# A nanobody against the ribonuclease P protein component

The target was the protein component of ribonuclease P, the enzyme that trims the 5′ leader from precursor tRNA, from the Bacteroidota/Chlorobiota group. The site combined a β-strand with neighbouring loops and short helical stretches. Every structure and outcome here was predicted computationally, and none was tested by experiment.

Target sequence: MILRGKDNFTRIFSEARPVYGKQIDMRYIFFDDPAEGFKIAFIAGKKTGKAARRNRIKRLMREAYRLNRHNLEKSVAESGVGFHGALIARRSDTSYKTVEQDIIKLLDRAAKDPILAGAGQ

Starting nanobody: QVQLQESGGGLVQAGGSLRLSCAASGRTSSIQAMGWFRQAPGKEREFVATIFLRSGNAYYTDSVKGRFTISRDNAKNTVYLQMNSLKPDDTAVYYCAASQYGLSLGTIPDSYYYWGQGTQVTVSS

Co-folded model of the target and the binder:
């Protein structure tokens, strides 16, 4: 599910700490209530380029996410928490391979967050 | 808005046990998670354990797994850290912390908005 709405973006930027990739950052929040659902946004601010370039980098991030999302989504579902996240491009003039390498590392770090590991026995 | 008060620290011999308590007061309804950090002299504050108050889901740093247990009593707005099989390396000031809403990067101190004053735990050899 894609994170929508202005209020959801405001909360991510005000409450979540960034995790830095080389060209893509990730921010995310876990919620104690799974009814908050699983939501993720793909963001390219005006500083990253003109509209066509911003749309391109967002498309590349969405495709990289789609191909690499399974471990994170499974970990979140198994932990019984809500998750709202954002992948944020710092630049738009880059290759799909570079975008995907960043996103793989960022999603792996999120999937390995101790909150998802739980103490649970 | 929220005040956290730790208790239960003290001096104990290696192999011994202590139970820390952290009582929350004030506007506690916005708290989703509470946890413990510790700081030994000359070191950075490090994550110990955190619990989500609604679900009871808990998670721990590797060095305390199997020895420490975090729990909560929501009726008293209190979380506990039961510390067993204590080692001299567990010596530190232990701080209670709470998140305001959800929790992001729950092992770093900057992800928590509310903090107690700390309670000293000393484990002698």
């Amino acid at each position: 599910m894609i994170l929508r709405g202005k209020d959801n973006f405001t909360r991510i930027f005000s409450e979540a700490r960034p995790v830095y990739g080389k060209q893509i950052d990730m921010r995310y929040i876990f919620f104690d209530d799974p009814a908050e659902g699983f939501k993720i946004a793909f963001i390219a601010g005006k500083k990253t380029g003109k509209a066509a370039r911003r749309n391109r980098i967002k498309r590349l991030m969405r495709e990289a996410y789609r191909l690499n999302r399974h471990n994170l989504e499974k970990s979140v579902a198994e932990s019984g928490v809500g998750f709202h996240g954002a992948l944020i491009a710092r630049r738009s003039d880059t290759s799909y391979k570079t975008v995907e390498q960043d996103i793989i590392k960022l999603l792996d770090r999120a999937a390995k967050d101790p909150i998802l590991a739980g103490a649970g026995q | 808005q929220v005040q956290l008060q730790e208790s239960g620290g003290g001096l104990v011999q290696a192999g011994g046990s202590l139970r820390l308590s952290c009582a929350a007061s004030g506007r506690t309804s916005s708290i989703q998670a509470m946890g413990w950090f510790r700081q030994a002299p000359g070191k950075e504050r490090e994550f110990v354990a955190t619990i989500f108050l609604r679900s009871g889901n808990a998670y721990y740093t590797d060095s305390v797994k199997g020895r420490f247990t975090i729990s909560r009593d929501n009726a008293k707005n209190t979380v506990y850290l039961q510390m067993n099989s204590l080692k001299p390396d567990d010596t530190a000031v232990y701080y209670c912390a709470a998140s305001q809403y959800g929790l992001s990067l729950g092992t770093i101190p900057d992800s928590y908005y509310y903090w107690g004053q700390g309670t000293q735990v000393t484990v002698s050899s």

Numbering is sequential along each chain, with no antibody scheme applied. At the start, the binder's CDR2 gathered around the target's Asp32, while CDR3 lay along target Tyr28 to Phe30 and reached Arg17, Pro114 and Ile115. Each candidate carried swaps in the binder and was compared with the reference, the best design up to that point.

## The CDR3 contacts and the CDR2 turn

Leu105Glu + Ile108Gln gave a predicted loss against the starting design. Binder Leu105 had rested against target Arg17, Val19 and Tyr28, whereas glutamate formed a salt bridge with target Arg109 instead. Binder Gln108 added a hydrogen bond to target Arg17. These polar contacts apparently did not repay the lost hydrophobic packing.

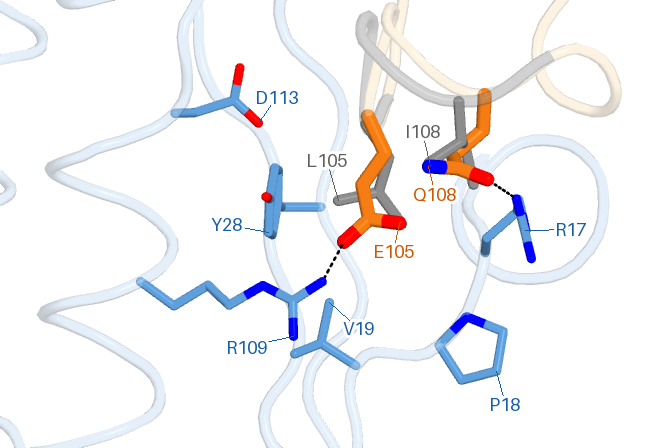
Leu105Glu + Ile108Gln near target Arg17, Val19, Tyr28 and Arg109, with old side chains gray, new ones orange and target residues blue. Here and below, any dashes link polar atoms that lie close in one sampled model; some don't hold up in repeat predictions, and the text doesn't count them.

Ser55Ala + Gly102Asp produced a large predicted loss, with no reliable binding pose. Binder Ser55 had hydrogen-bonded to target Asp32 through both backbone and hydroxyl, and alanine has no hydroxyl. Aspartate replaced a glycine that lay close to the target's hydrophobic Ile29, Phe30 and Phe31. Either change could have been responsible.

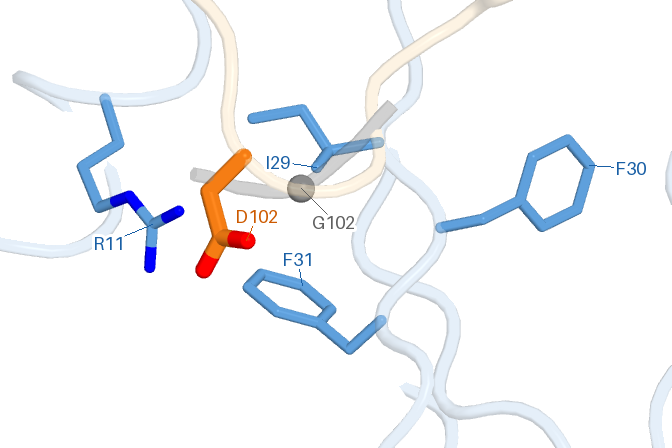
Gly102Asp beside target Ile29, Phe30 and Phe31.

Tyr59Asp + Thr107Val left the prediction essentially unchanged, and the reference stayed. Binder Tyr59 had covered target Pro114, Ile115 and Gly118; aspartate kept only Pro114, which binder position 107 no longer touched. New contacts from binder Asn57 to target Ile115, including a hydrogen bond to its backbone, may have compensated.

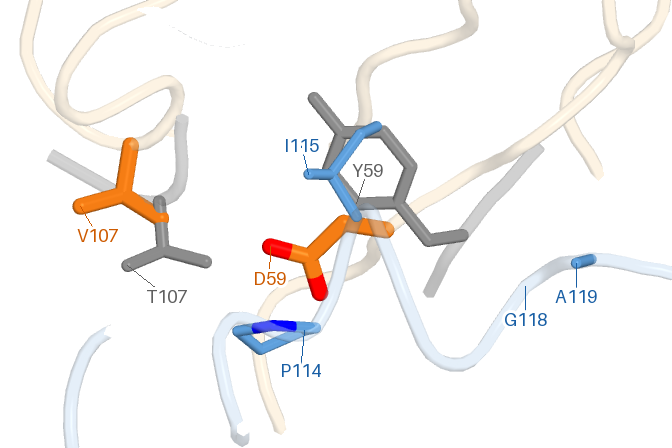
Tyr59Asp + Thr107Val near target Pro114, Ile115 and Gly118.

With Ser55Asp + Tyr113Val, the predicted loss was large and the binder could not be placed with confidence. Binder Tyr113 had made no consistent target contact, so suspicion fell on position 55, where a carboxylate replaced a hydrogen-bond donor next to the negatively charged target Asp32.

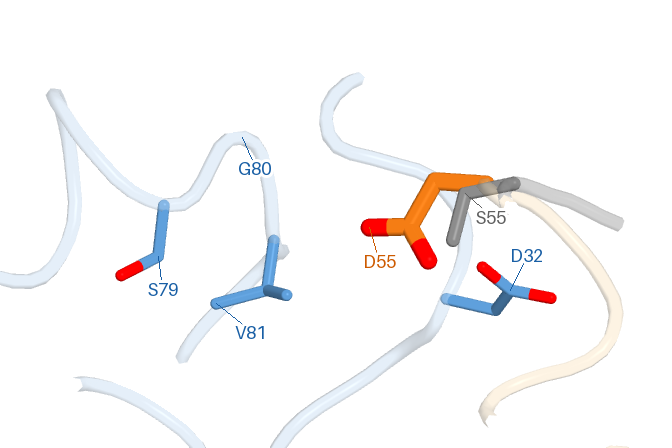
Ser55Asp laid onto the earlier pose, near target Asp32, Ser79 and Val81.

## Target Glu15 and the Phe30 strand

Tyr101Arg + Ser111Gly came out as a predicted loss. Like the tyrosine before it, binder Arg101 leaned on target Glu15, and it added a salt bridge there. It also approached target Arg11, and that repulsion may have offset the new ion pair. Binder position 111 lost its faint contact with target Arg17.

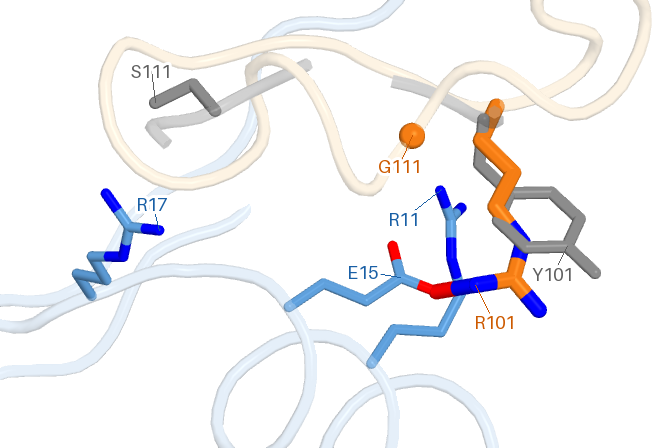
Tyr101Arg + Ser111Gly with target Arg11, Glu15 and Arg17.

A large predicted loss followed Arg54Asn + Gly102Val. Binder Asn54 kept the backbone hydrogen bond to target Asp32 but lost arginine's packing against it. Binder Val102 took over Leu103's backbone pairing with target Phe30 and its contact with Ile115, while the leucine moved toward target Glu15, Ala16 and Ile29. This suggested that CDR3 had slipped into a less favorable register along the strand.

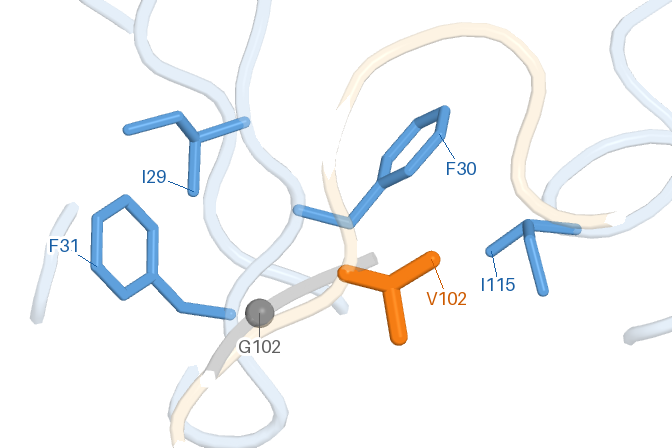
Gly102Val beside target Phe30 and Ile115.

Leu103Glu + Asp110Glu also brought a large predicted loss, leaving no dependable pose. Binder Leu103 had joined backbone pairing at target Phe30 with hydrophobic contact at Ile115, a setting likely to penalize a charge. The swap at binder position 110, whose backbone had bonded to target Arg17, was chemically milder but was not tested alone.

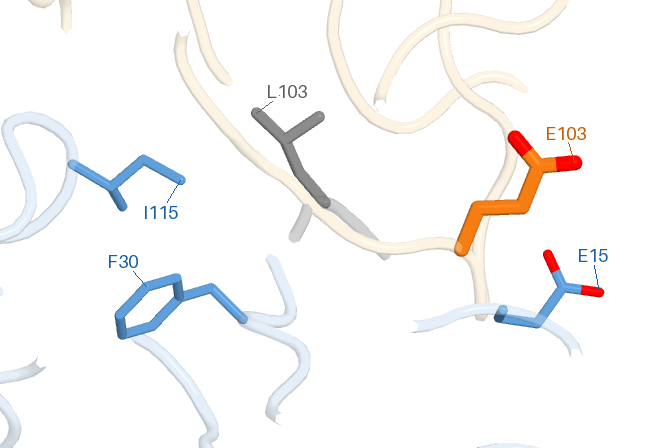
Leu103Glu laid onto the earlier pose, with target Glu15, Phe30 and Ile115.

## Around target Pro114 and Ile115

Tyr59Val + Gln100Arg + Tyr113Lys yielded a predicted gain and became the reference. Binder Val59 kept contact with target Pro114 and Ile115 while giving up Gly118, so a compact hydrophobic side chain seemed sufficient there. Binder positions 100 and 113 made no consistent target contact before or after. The contacts did not explain the gain.

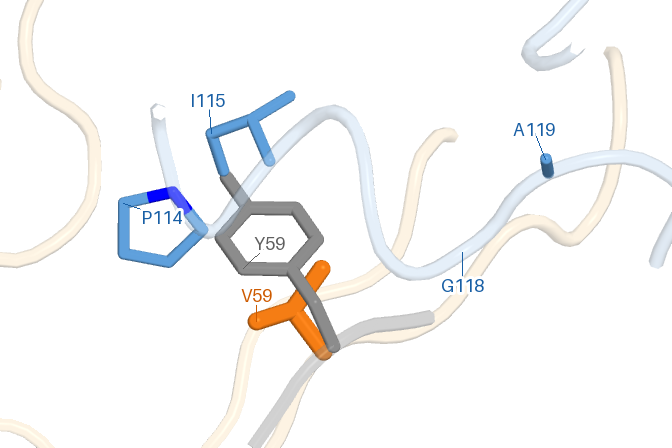
Tyr59Val near target Pro114, Ile115 and Gly118.

Arg54His + Gly106Tyr made no appreciable difference to the prediction and was not kept. Binder His54 preserved the backbone bond and packing at target Asp32 but lost Asp33. Binder Tyr106 reached target Asp113 and Pro114, while binder Leu103 came off Ile115 and Thr107 off Pro114. The added and surrendered contacts may have balanced.

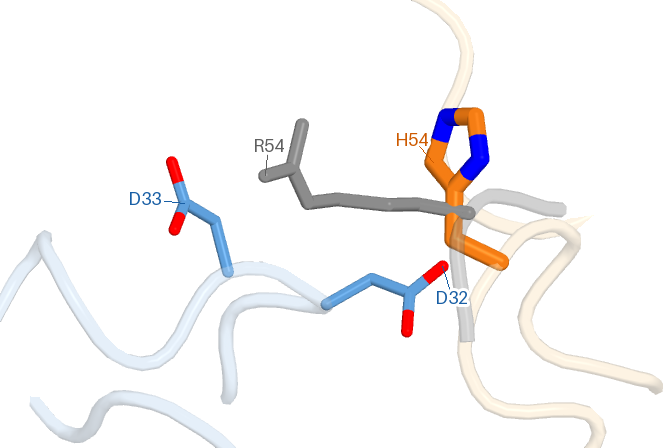
Arg54His beside target Asp32 and Asp33.

Asn57Lys + Asp110Gln scored a predicted gain, and both swaps entered the reference. Binder Asn57 had hydrogen-bonded to the backbone of target Ser79. Lysine still bonded to that residue and also lay against target Val81 and Ala119, plausibly helped by its long aliphatic stem. Binder Gln110 stayed against target Arg17 without the salt bridge that aspartate had made in the previous reference, so that ion pair appeared dispensable.

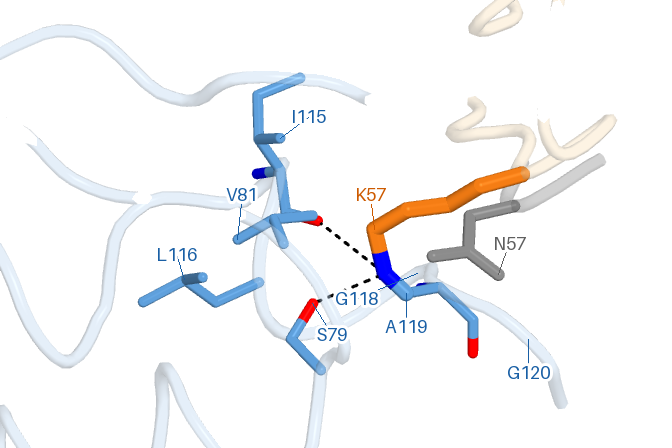
Asn57Lys among target Ser79, Val81, Ile115 and Ala119.

## Binder position 103 and the strand edge

For Ala58Pro + Leu103Asn, the result was a large predicted loss. Binder position 58 only grazed target Gly118 and Ala119 with either side chain. Binder Asn103 held neither the Phe30 pairing nor the Ile115 contact, and binder Leu53 lost its bond to target Asp32. Polar asparagine probably substituted poorly for leucine, although proline could also have strained CDR2.

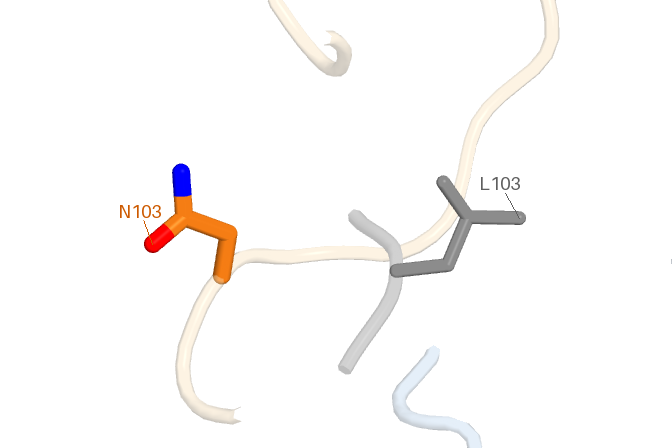
Leu103Asn, with the old binder laid onto the new pose and no target residue close enough to draw.

Tyr101Ser + Leu103Phe led to a large predicted loss. Binder Ser101 hydrogen-bonded to target Glu15, which tyrosine had only brushed in this reference. Binder Phe103 still touched target Ile115, but its backbone no longer paired with Phe30, and CDR2 lost bonds to target Asp32 and Ser79. Hydrophobicity alone seemed insufficient at 103, where the ring may have been too bulky.

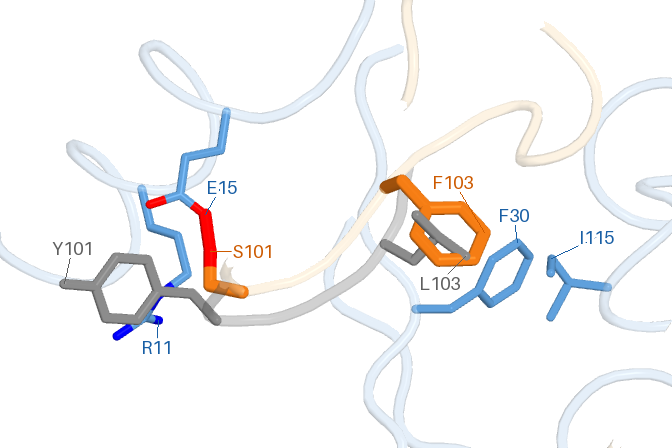
Tyr101Ser + Leu103Phe with target Glu15, Phe30 and Ile115.

Ser55Arg + Leu103Phe gave a large predicted loss and no credible pose. Arginine might have been expected to suit target Asp32, but its long side chain probably could not reproduce serine's short-range hydrogen bond. With phenylalanine again at binder position 103, the two effects could not be separated.

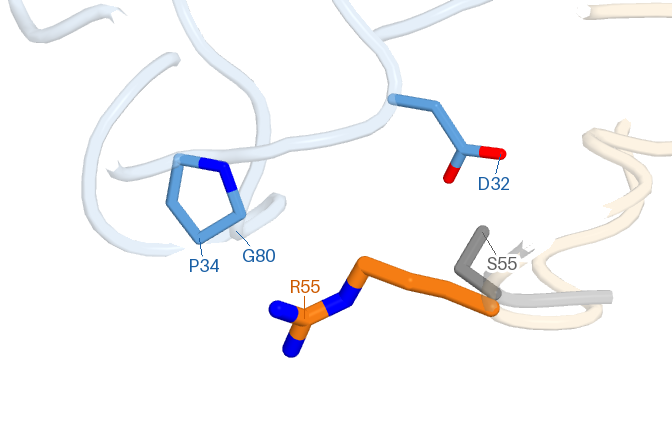
Ser55Arg near target Asp32, Pro34 and Gly80.

## CDR3 from target Tyr28 to Ile115

Gln32Ser + Gly106Pro delivered a predicted gain and became the reference. Binder Gln32 had bonded to the backbone of target Asp32, which serine hardly reached. Binder Pro106 settled against target Pro114 and Ile115, where glycine had offered little, and may also have stiffened CDR3. Binder Arg100 and Tyr101 now packed against target Glu15. Proline was the likelier contributor, though neither swap was isolated.

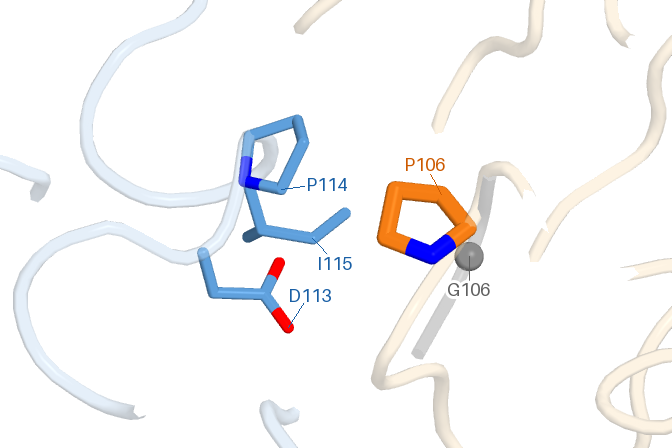
Gly106Pro beside target Asp113, Pro114 and Ile115.

Ser55Gly + Gly102Asp + Leu105Tyr resulted in a large predicted loss, without a trustworthy pose. Together they removed the hydroxyl that bonded to target Asp32, put a charge beside the target strand, and enlarged the side chain lying on target Val19 and Tyr28. Any of these could have unsettled the complex.

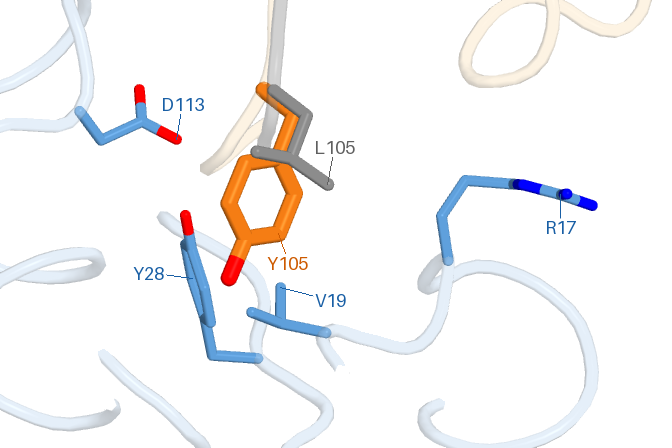
Leu105Tyr laid onto the earlier pose, near target Arg17, Val19 and Tyr28.

The prediction for Ser55Gly + Ser104Thr + Ser111Arg was a large loss, with the binder docked differently. Binder Gly55 no longer held target Asp32. Binder Ser104 had bonded to the backbone of target Tyr28 and touched Phe30, whereas threonine lay against target Arg11, Phe31 and Glu36. Binder Arg111 formed salt bridges with target Asp33 and Glu36, but these belonged to the new pose and apparently did not replace the original contacts.

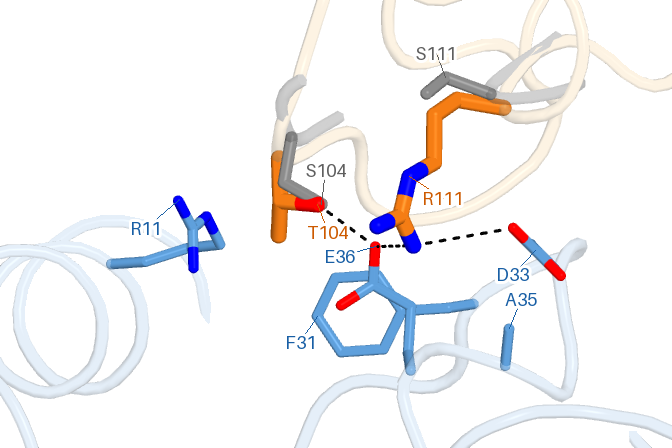
Ser104Thr + Ser111Arg, with the old binder laid onto the new pose, near target Arg11, Phe31, Asp33 and Glu36.

Pro106Leu + Lys113Asn registered a predicted loss. Binder Leu106 kept target Ile115 but let go of Pro114. Binder Lys113, which by then bonded to the backbone of target Ser14, gave way to an asparagine bonded to Glu15. Binder contacts from Phe52 to target Phe30 and from Leu53 to Asp32 also vanished, consistent with proline having helped to seat the binder.

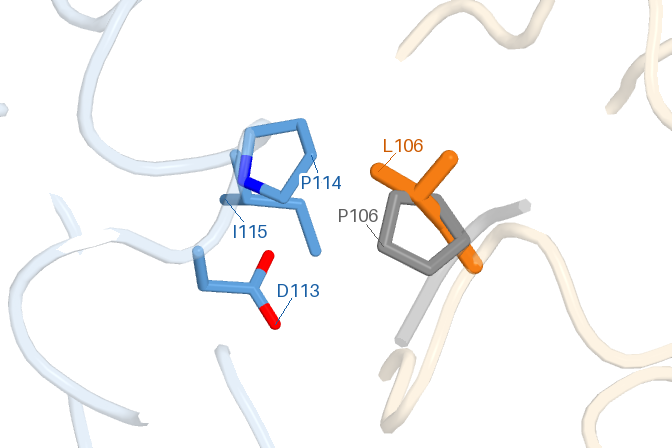
Pro106Leu beside target Pro114 and Ile115.

## The assembled interface

The best design carried Gln32Ser + Asn57Lys + Tyr59Val + Gln100Arg + Gly106Pro + Asp110Gln + Tyr113Lys. It showed a large predicted gain over the start, with a confidently modelled interface.

Final nanobody: QVQLQESGGGLVQAGGSLRLSCAASGRTSSISAMGWFRQAPGKEREFVATIFLRSGKAVYTDSVKGRFTISRDNAKNTVYLQMNSLKPDDTAVYYCAASRYGLSLPTIPQSYKYWGQGTQVTVSS

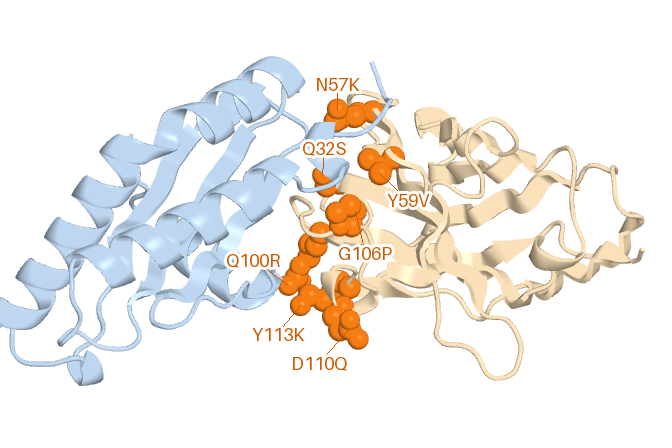
The whole final complex, with the target pale blue, the binder pale orange and side chains that differ from the start as orange spheres.

The predictions favored a CDR2 turn that hydrogen-bonded to target Asp32 through the backbones of binder Leu53, Arg54 and Ser55, and through the serine hydroxyl. Along the target strand, they favored binder Gly102 followed by Leu103, which paired with Phe30 and touched Ile115. Binder Ser104 bonded to the backbone of target Tyr28, and hydrophobic Leu105 covered Val19 and Tyr28.

Target Pro114 and Ile115 were best served by compact nonpolar side chains, binder Val59 and Pro106, with Phe52 and the stem of Lys57 also against Ile115. At the rim, the final model paired binder Arg54 with target Asp33 and Arg100 with Glu15, while Lys113 bonded to the backbone of target Ser14.

The predictions argued against replacing binder Ser55, enlarging Gly102, or making Leu103 polar or aromatic, since every such candidate suffered a large loss, although always alongside other swaps. They also disfavored a positive charge at binder position 101, near target Arg11, and trading the packing of Leu105 for a salt bridge.